# A helical minibinder against a bacterial NTF2-family protein

The residue that stands out at this site is a tyrosine, set in a target loop that also offers an isoleucine, an asparagine and a proline. The target is a nuclear transport factor 2 family protein from Bradyrhizobium, and the binder is a minibinder of 78 residues. The structures are models, and every effect on binding described here is calculated from them rather than measured at the bench.

Target sequence: MTELPNLHPAAAASLEKWHAMIAGKDLGDLPSITHPEVVFHMPTAINPYHGIEPLVLTMSNAVQIFEEFSYHRQAATADGRNVVLEFSAKVGGKMAKGVDFIRFDGAGKIVELEVMMRPLSGAQALATEMAKRISGALPAESEVK

Starting binder: SLRGFRKLLDFLIDLAEKYEDNDDVIDYVAYLIILVLDMVMYGNPSPTEEEVEKIKEEIEEEIEKIKARQRRRGRHHR

The predicted pose of the binder on its target:
């Protein structure tokens, strides 16, 4: 599992929790390994998202959207603070491959997550599937105040 | 109220399903979905009912232009 001997021990511990959450499709403990000022780059988003709340919302939906999800190659930077995890999945029946590029601080908290993804049809399917889930969480009728 | 965003996303989702086999239309619709999701996540003000209906009309007009361009390409390739 942790075949990244140069990864900082605190980051390695957080990464173990990350894998457990992804495998269980339950991101409820994600805040425990995440810095409050985390920056998150979703592959379909124009702008990055800031903070734990949008990260948890987005990742909680993403784990339900991705089917047949698997990690493959992985690497860490020499400073022990960054990891890249290659993945494959299906989204709306479309093939997708990508990377989760994760940066940790000295306490092992995630400070940045960047997800990059190919091909275009897979990324487009992700946008549609995310829209379905986000739309379902928005109010269907006008609220009177 | 986020009702305007809900209506736009539902409309765009319906379009993505309707045109799932039309790559040019899907490129356009997916781009719009991305824009609306970005506005939701950044807390932009939700469009009014009136604005939603005008936006839907503009989207449908653009889709018809896309389809017309595809018909011209098809005729020229024959």
């Amino acid at each position: 599992m942790t075949e990244l001997p140069n990864l900082h021990p605190a980051a390695a511990a957080s990464l173990e929790k990350w894998h457990a959450m992804i495998a269980g499709k339950d991101l409820g403990d994600l805040p425990s390994i995440t810095h409050p000022e985390v920056v998150f780059h979703m592959p379909t988003a124009i702008n990055p998202y800031h903070g734990i709340e949008p990260l948890v919302l987005t990742m909680s939906n993403a784990v339900q959207i991705f089917e047949e999800f698997s990690y493959h190659r992985q690497a860490a930077t020499a400073d022990g603070r960054n990891v890249v995890l290659e993945f494959s999945a299906k989204v709306g029946g479309k093939m997708a491959k990508g990377v989760d590029f994760i940066r940790f601080d000295g306490a092992g908290k995630i400070v940045e997550l960047e997800v990059m993804m190919r091909p275009l049809s897979g990324a487009q399917a992700l946008a549609t599937e995310m829209a379905k889930r986000i739309s379902g969480a928005l109010p269907a009728e006008s609220e009177v105040k | 109220s986020l009702r305007g965003f809900r209506k736009l996303l539902d409309f765009l989702i319906d379009l993505a399903e309707k045109y799932e086999d039309n790559d040019d239309v899907i490129d356009y619709v997916a781009y719009l979905i991305i824009l609306v999701l970005d506005m939701v996540m950044y807390g932009n003000p939700s469009p009014t009912e009136e604005e939603v209906e005008k936006i839907k009309e503009e989207i449908e007009e653009e889709i018809e232009k896309i389809k017309a361009r595809q018909r011209r390409r098809g005729r020229h390739h024959r």

The tyrosine is the target's Y49. In the starting model, M41 and Y42 on the binder's helix 2 both pack against it. Beside them D38 hydrogen-bonds to the target's N47, and I34 and L35 cover I46. Further along helix 2, L37 sits on M130, A131 and I134 of a target helix. Helix 1 covers the end of that helix and the loop after it: R6 and D10 hydrogen-bond to S135, L9 packs on S135, and E17 forms a salt bridge with K132. The starting binder is the first working design.

## 1. D38H and M41R

The first variant carries two helix 2 mutations, D38H and M41R, and is computed to be strongly unfavorable, so the working design stays as it is. Before the change, D38 hydrogen-bonds to the target's N47 and packs on it, while M41 lies against Y49, P54 and L57. The model cannot place the variant reliably, so its new contacts can't be read. A likely reason is that M41R puts a positive charge where an uncharged side chain had met a largely apolar patch. The two mutations are not separated.

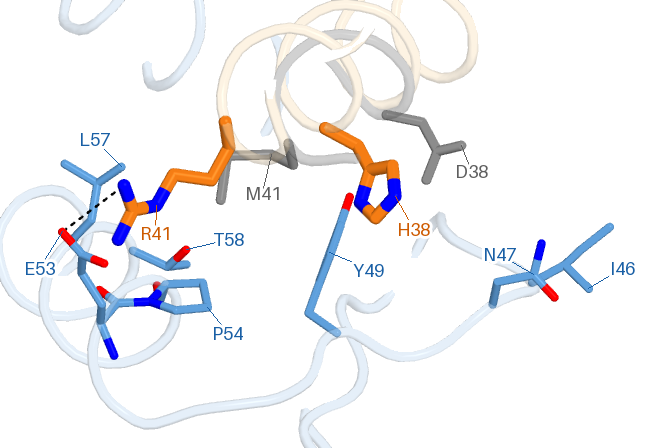
Close-up of D38H and M41R, with the old side chains in gray, the new ones in orange and target residues including N47, Y49, P54 and L57 in blue. In every panel, a dashed line is a polar contact in that particular model; the description keeps to bonds found in a majority of the models.

## 2. L37P

L37P, in the middle of helix 2, gives a much poorer predicted binder, and the leucine is kept. L37 packs on the target's M130, A131 and I134, an apolar stretch of helix that suits a leucine. The variant has no dependable modelled position on the target. Proline fits badly inside a helix, so the mutation probably disturbs helix 2 itself as well as removing the leucine's contacts.

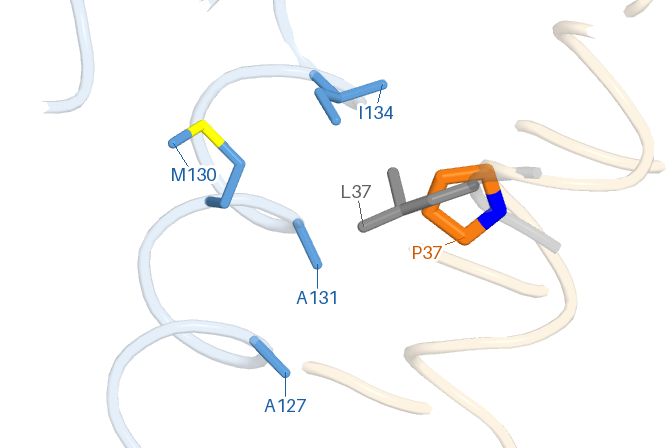
Close-up of L37P beside the target's A127, M130, A131 and I134.

## 3. R6K and I13V

Two helix 1 mutations come together here, R6K and I13V, and predicted affinity increases. Both are carried forward. R6 hydrogen-bonds to the S135 side chain and to the backbone of S135 and L138. K6 keeps only the bond to the S135 backbone, along with packing on L138 and A140. V13 still covers the target's A131 and K132, and now touches T128 too. Lysine keeps the positive charge at position 6, and valine keeps position 13 apolar, which may be why neither swap is costly. The contacts don't show which one brings the gain.

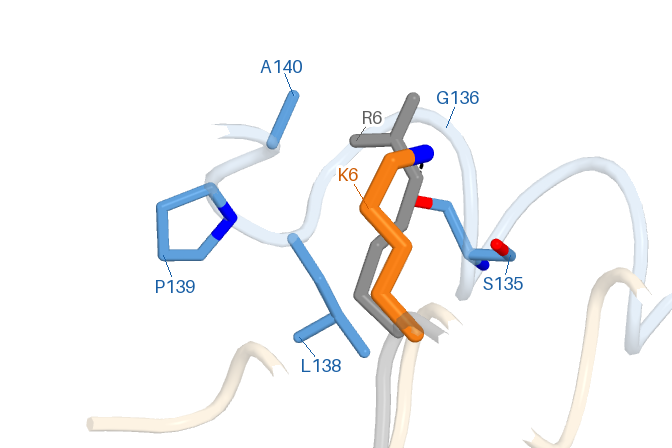
Close-up of R6K with the target's S135, G136, L138, P139 and A140.

## 4. L35V and D38E

With L35V and D38E on helix 2, the variant is expected to be a weaker binder than the working design, which therefore keeps L35 and D38. The longer acid, E38, still hydrogen-bonds to the target's N47 and packs on it. The visible loss is at position 35, where leucine packs on I46 and valine hardly reaches it. Valine's smaller side chain is the simplest explanation, though an effect from D38E can't be excluded.

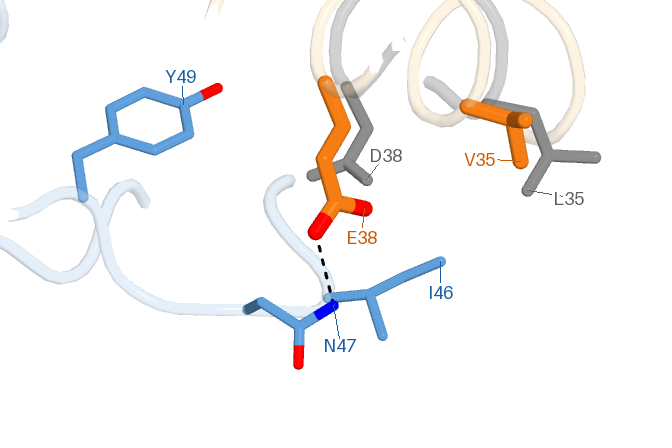
Close-up of L35V and D38E near the target's I46, N47 and Y49.

## 5. L2F and K6R

This variant pairs L2F, in the loop before helix 1, with K6R, which restores the starting arginine. It is predicted to bind worse, and neither mutation is kept. F2 rests on the target's L138 and P139 just as L2 does. R6 now hydrogen-bonds to the backbone of L138, but the lysine's bond to the S135 backbone and its packing on L138 and A140 are gone. On helix 2, I34 also loses A127. The poorer fit around position 6 may contribute, but the pair leaves the cause open.

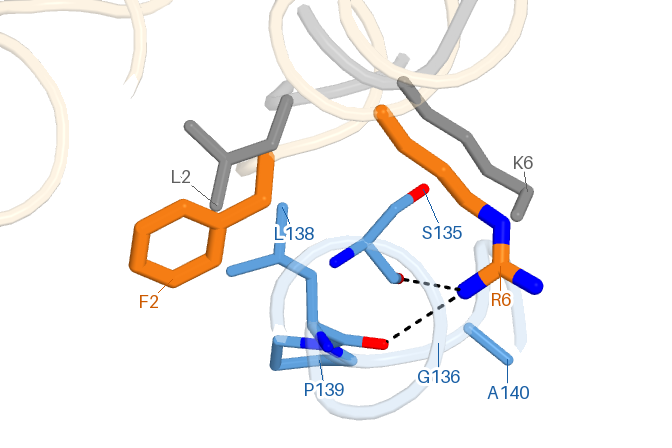
Close-up of L2F and K6R against the target's S135, L138, P139 and A140.

## 6. R3Y and F5W

R3Y and F5W, both near the start of helix 1, leave predicted affinity essentially unchanged, so the working design does not move. Y3 still packs on the target's A140 and E141 but gives up S142. F5 has only a marginal contact with L138, and W5 has no lasting contact at all. L2 loses its packing on P139. These small losses fit a region at the edge of the interface that adds little, although two opposing effects could also cancel.

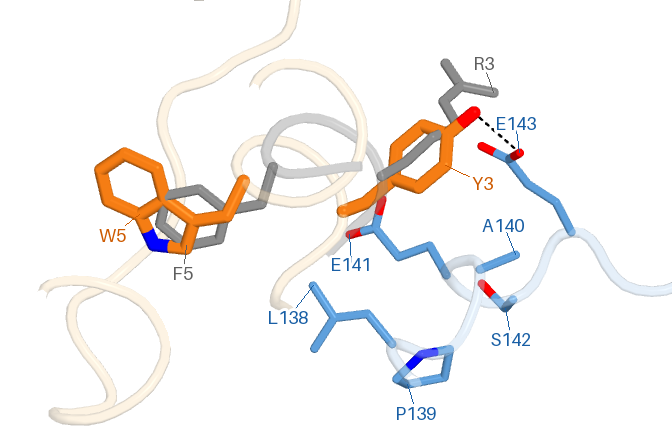
Close-up of R3Y and F5W near the target's L138, A140, E141 and S142.

## 7. I34F and M41L

On helix 2, I34F joins M41L, and the variant is a far poorer predicted binder. I34 and M41 remain. I34 packs on the target's T44, I46 and A127, and F34 loses I46. M41 lies on Y49 and L57, and L41 keeps only Y49. Nearby, L37 comes away from A131 and D38 loses its hydrogen bond to N47. R3 gains a bond to the backbone of A140 but no longer touches E141. A rigid aromatic ring at position 34 may be too bulky for this spot, though M41L could share the blame.

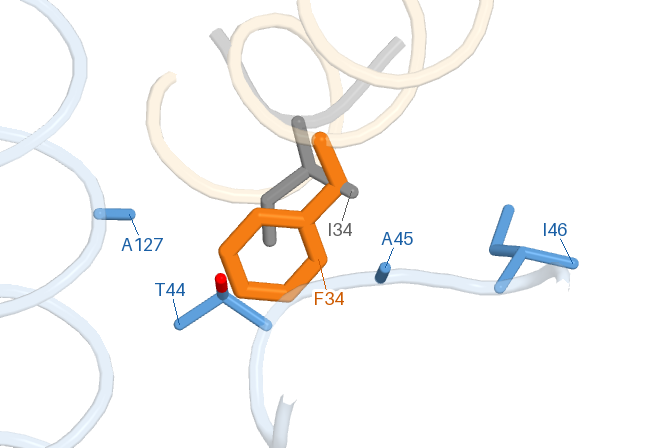
Close-up of I34F with the target's T44, A45, I46 and A127.

## 8. E17Q and I34F

I34F returns, this time with E17Q on helix 1, and predicted affinity again decreases sharply. The working design is unchanged. Q17 has no charge, so the salt bridge with the target's K132 is gone and little contact remains. F34 packs on T44, A45 and A127 but again not on I46. Y31 picks up I46 and I33 picks up A131, while L37 loses A131 and D38 its hydrogen bond to N47. Both I34F variants lose that bond, which fits a ring that crowds its surroundings, but neither tests I34F alone.

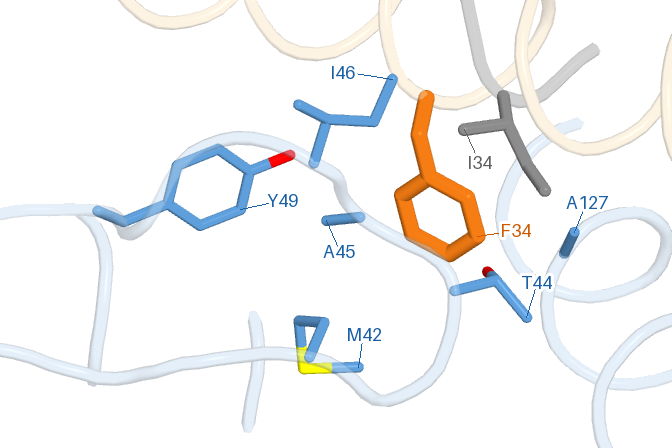
Close-up of I34F with the target's T44, A45, I46, Y49 and A127.

## 9. L9Y

L9Y, on helix 1, is computed to be highly unfavorable, and L9 stays. The leucine packs on the target's S135, in the middle of a row of helix 1 contacts. With tyrosine there, the model finds no reliable placement, so the new side chain's contacts are unknown. The larger aromatic side chain probably doesn't fit where leucine sits close to the target.

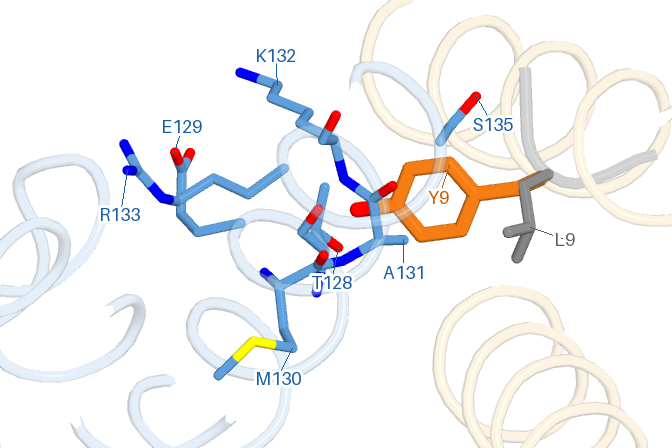
Close-up of L9Y, with the variant laid onto the earlier design's pose, near the target's M130, A131, K132 and S135.

## 10. A16H and M41F

A16H on helix 1 and M41F on helix 2 make a variant that is predicted to bind worse, so A16 and M41 are retained. The contacts alone would suggest otherwise. H16 hydrogen-bonds to the target's T128 and packs on it, where A16 made only slight contact. F41 keeps Y49 and L57 and adds I134. The one listed loss is I26's packing on Q124, which hardly seems enough to explain the result.

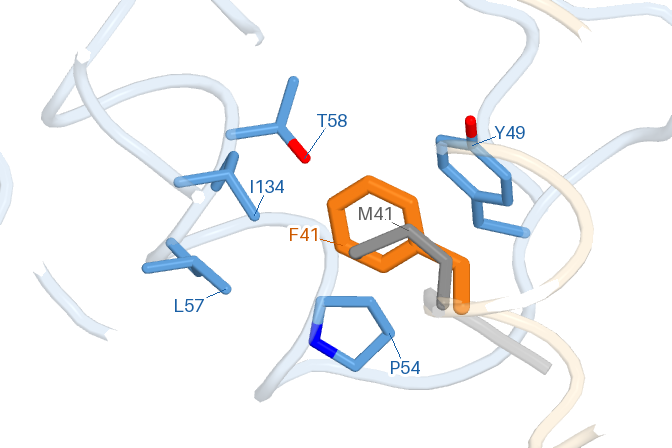
Close-up of M41F with the target's Y49, P54, L57 and I134.

## 11. K6R and A30R

K6R is tried again, now with A30R on helix 2, and the result is expected to be a much weaker binder. K6 and A30 stay. K6 hydrogen-bonds to the S135 backbone and packs on the target's L138 and A140, while the small A30 lies against Q124. The model gives no trustworthy arrangement for the variant. A long, charged arginine in place of alanine at a close contact is the likelier source of trouble, but this pair cannot prove it.

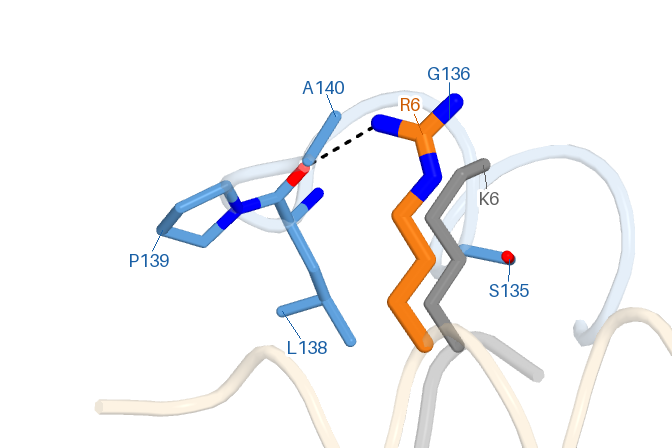
Close-up of K6R with the target's S135, G136, L138, P139 and A140.

## 12. V13I and Y42N

V13I, which restores the starting isoleucine, is combined with Y42N, and the variant is a far poorer predicted binder. The working design keeps V13 and Y42. I13 still packs on the target's A131 and K132 but leaves T128. The larger change is on helix 2: Y42 packs on N47 and Y49 and hydrogen-bonds to the backbone of P48, while N42 holds no stable contact. Losing the large aromatic side chain probably matters most. K6 gains a hydrogen bond to S135, and I26 loses Q124.

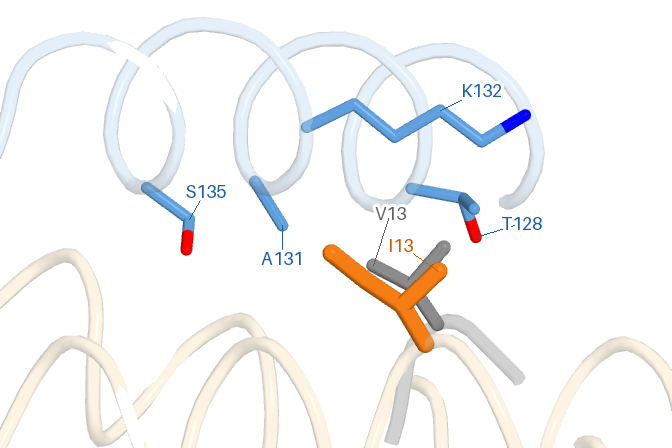
Close-up of V13I with the target's T128, A131, K132 and S135.

## 13. L2F and Y42S

With L2F and Y42S, predicted affinity falls steeply once more, and both original residues remain. F2 packs on the target's L138 and P139, as the leucine does. S42, like asparagine before it, makes no lasting contact, so the packing on N47 and Y49 and the bond to the P48 backbone all disappear. K6 also leaves L138, and I34 leaves A127. Serine is too small to replace the tyrosine's reach, which is the most plausible reason, although L2F is present too.

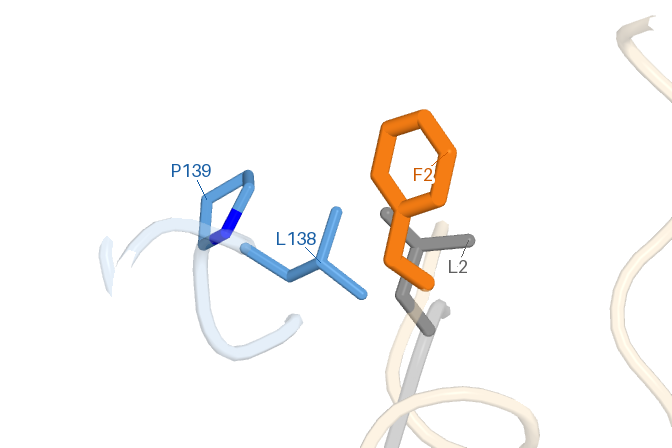
Close-up of L2F with the target's L138 and P139.

## 14. I34M

I34M, made alone on helix 2, is a better predicted binder and becomes the new working design. M34 still packs on the target's T44 and I46, though it gives up A127. Next to it, D38 now hydrogen-bonds to the backbone of I46 and N47 and packs on I46. R3 loses E141 and L37 loses A131, so the gain is not free of cost. Methionine is apolar, like isoleucine, but more flexible, and that may let the loop and D38 settle together.

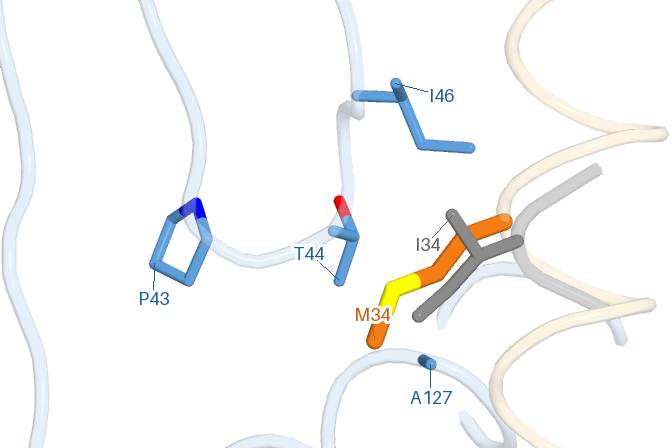
Close-up of I34M with the target's P43, T44, I46 and A127.

## 15. L37F

L37F is also made alone, and it is computed to be markedly unfavorable, so L37 is kept. The phenylalanine actually touches more of the target's helix, packing on M130, A131 and I134 where leucine now has only M130 and I134. The cost appears at D38, which loses its hydrogen bonds to the I46 backbone and to Y49 and its packing on Y49, gaining only packing on N47. The ring's extra bulk probably disturbs the neighboring contacts.

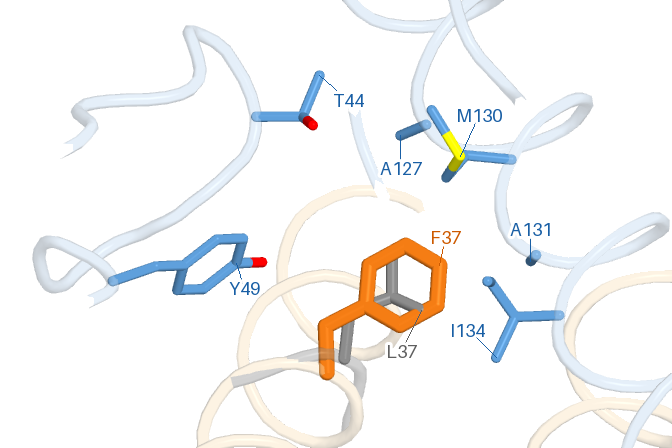
Close-up of L37F with the target's Y49, A127, M130, A131 and I134.

## 16. I26M and D27E

I26M and D27E, neighbors on helix 2, are together computed to be favorable, and both enter the working design. M26 packs on the target's Q124 as I26 did. E27 keeps the negative charge but has only a faint contact with Q124, where D27 made a hydrogen bond. The listed contacts therefore don't explain the improvement, and it can't be assigned to either mutation.

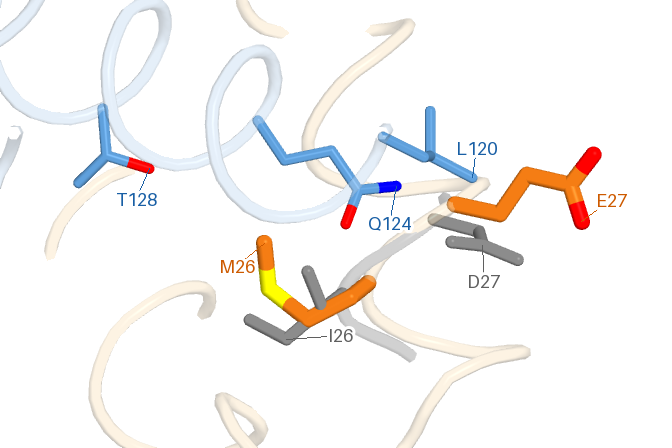
Close-up of I26M and D27E with the target's L120, Q124 and T128.

## 17. L9E and M41N

L9E on helix 1 and M41N on helix 2 give a variant that is predicted to bind far worse, and neither is adopted. L9 packs on the target's S135, and M41 on Y49, P54 and L57. No placement of the variant is dependable enough to show what replaces those contacts. Both mutations exchange an apolar side chain for a polar or charged one at the interface, which likely weakens the packing, but their shares can't be told apart.

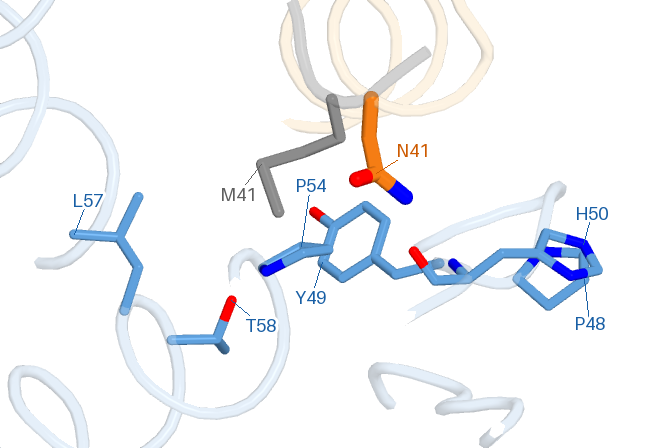
Close-up of M41N with the target's Y49, P54, L57 and T58.

## The best design

The overall best is the working design left after the I26M and D27E variant. It differs from the start by R6K, I13V, I26M, D27E and I34M, and is a far better predicted binder than the starting design.

Final binder: SLRGFKKLLDFLVDLAEKYEDNDDVMEYVAYLIMLVLDMVMYGNPSPTEEEVEKIKEEIEEEIEKIKARQRRRGRHHR

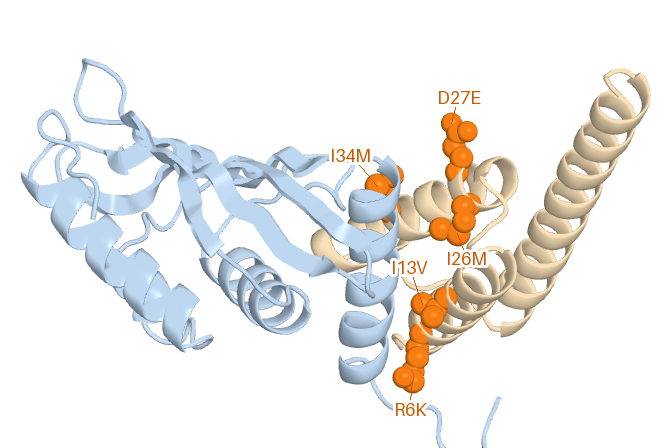
The whole final complex, with the target in pale blue, the binder in pale orange and the side chains that differ from the start as orange spheres.

## What this target wants from a binder

The predictions favor a helix 2 that grips the target's loop around Y49. Position 42 wants a large aromatic side chain: Y42 reaches N47, P48 and Y49, and both variants with a small polar residue there fare far worse, though each carries a second mutation. Position 41 favors methionine against Y49, P54 and L57. Arginine, asparagine, leucine and phenylalanine all appear in poorer variants, but never alone. An acid at position 38 can hydrogen-bond to the loop, and its contacts depend on its neighbors.

Position 34 favors a flexible, apolar methionine over isoleucine, and phenylalanine is best avoided. Position 37 wants leucine against M130 and I134, since proline and phenylalanine each fail in the predictions on their own. Leucine at 35 covers I46 better than valine does.

On helix 1, position 9 wants leucine beside S135. Tyrosine alone is strongly unfavorable, and glutamate also appears in a much poorer variant. Lysine at 6 and valine at 13 look suitable, but they were only tested alongside other changes. An acid at 17 suits K132, and the final model also pairs E20 with K94. A small residue at 30 seems wise near Q124. Above all, the predictions advise against bulk or charge where the helices pack closely, and against judging a mutation by its own contacts alone.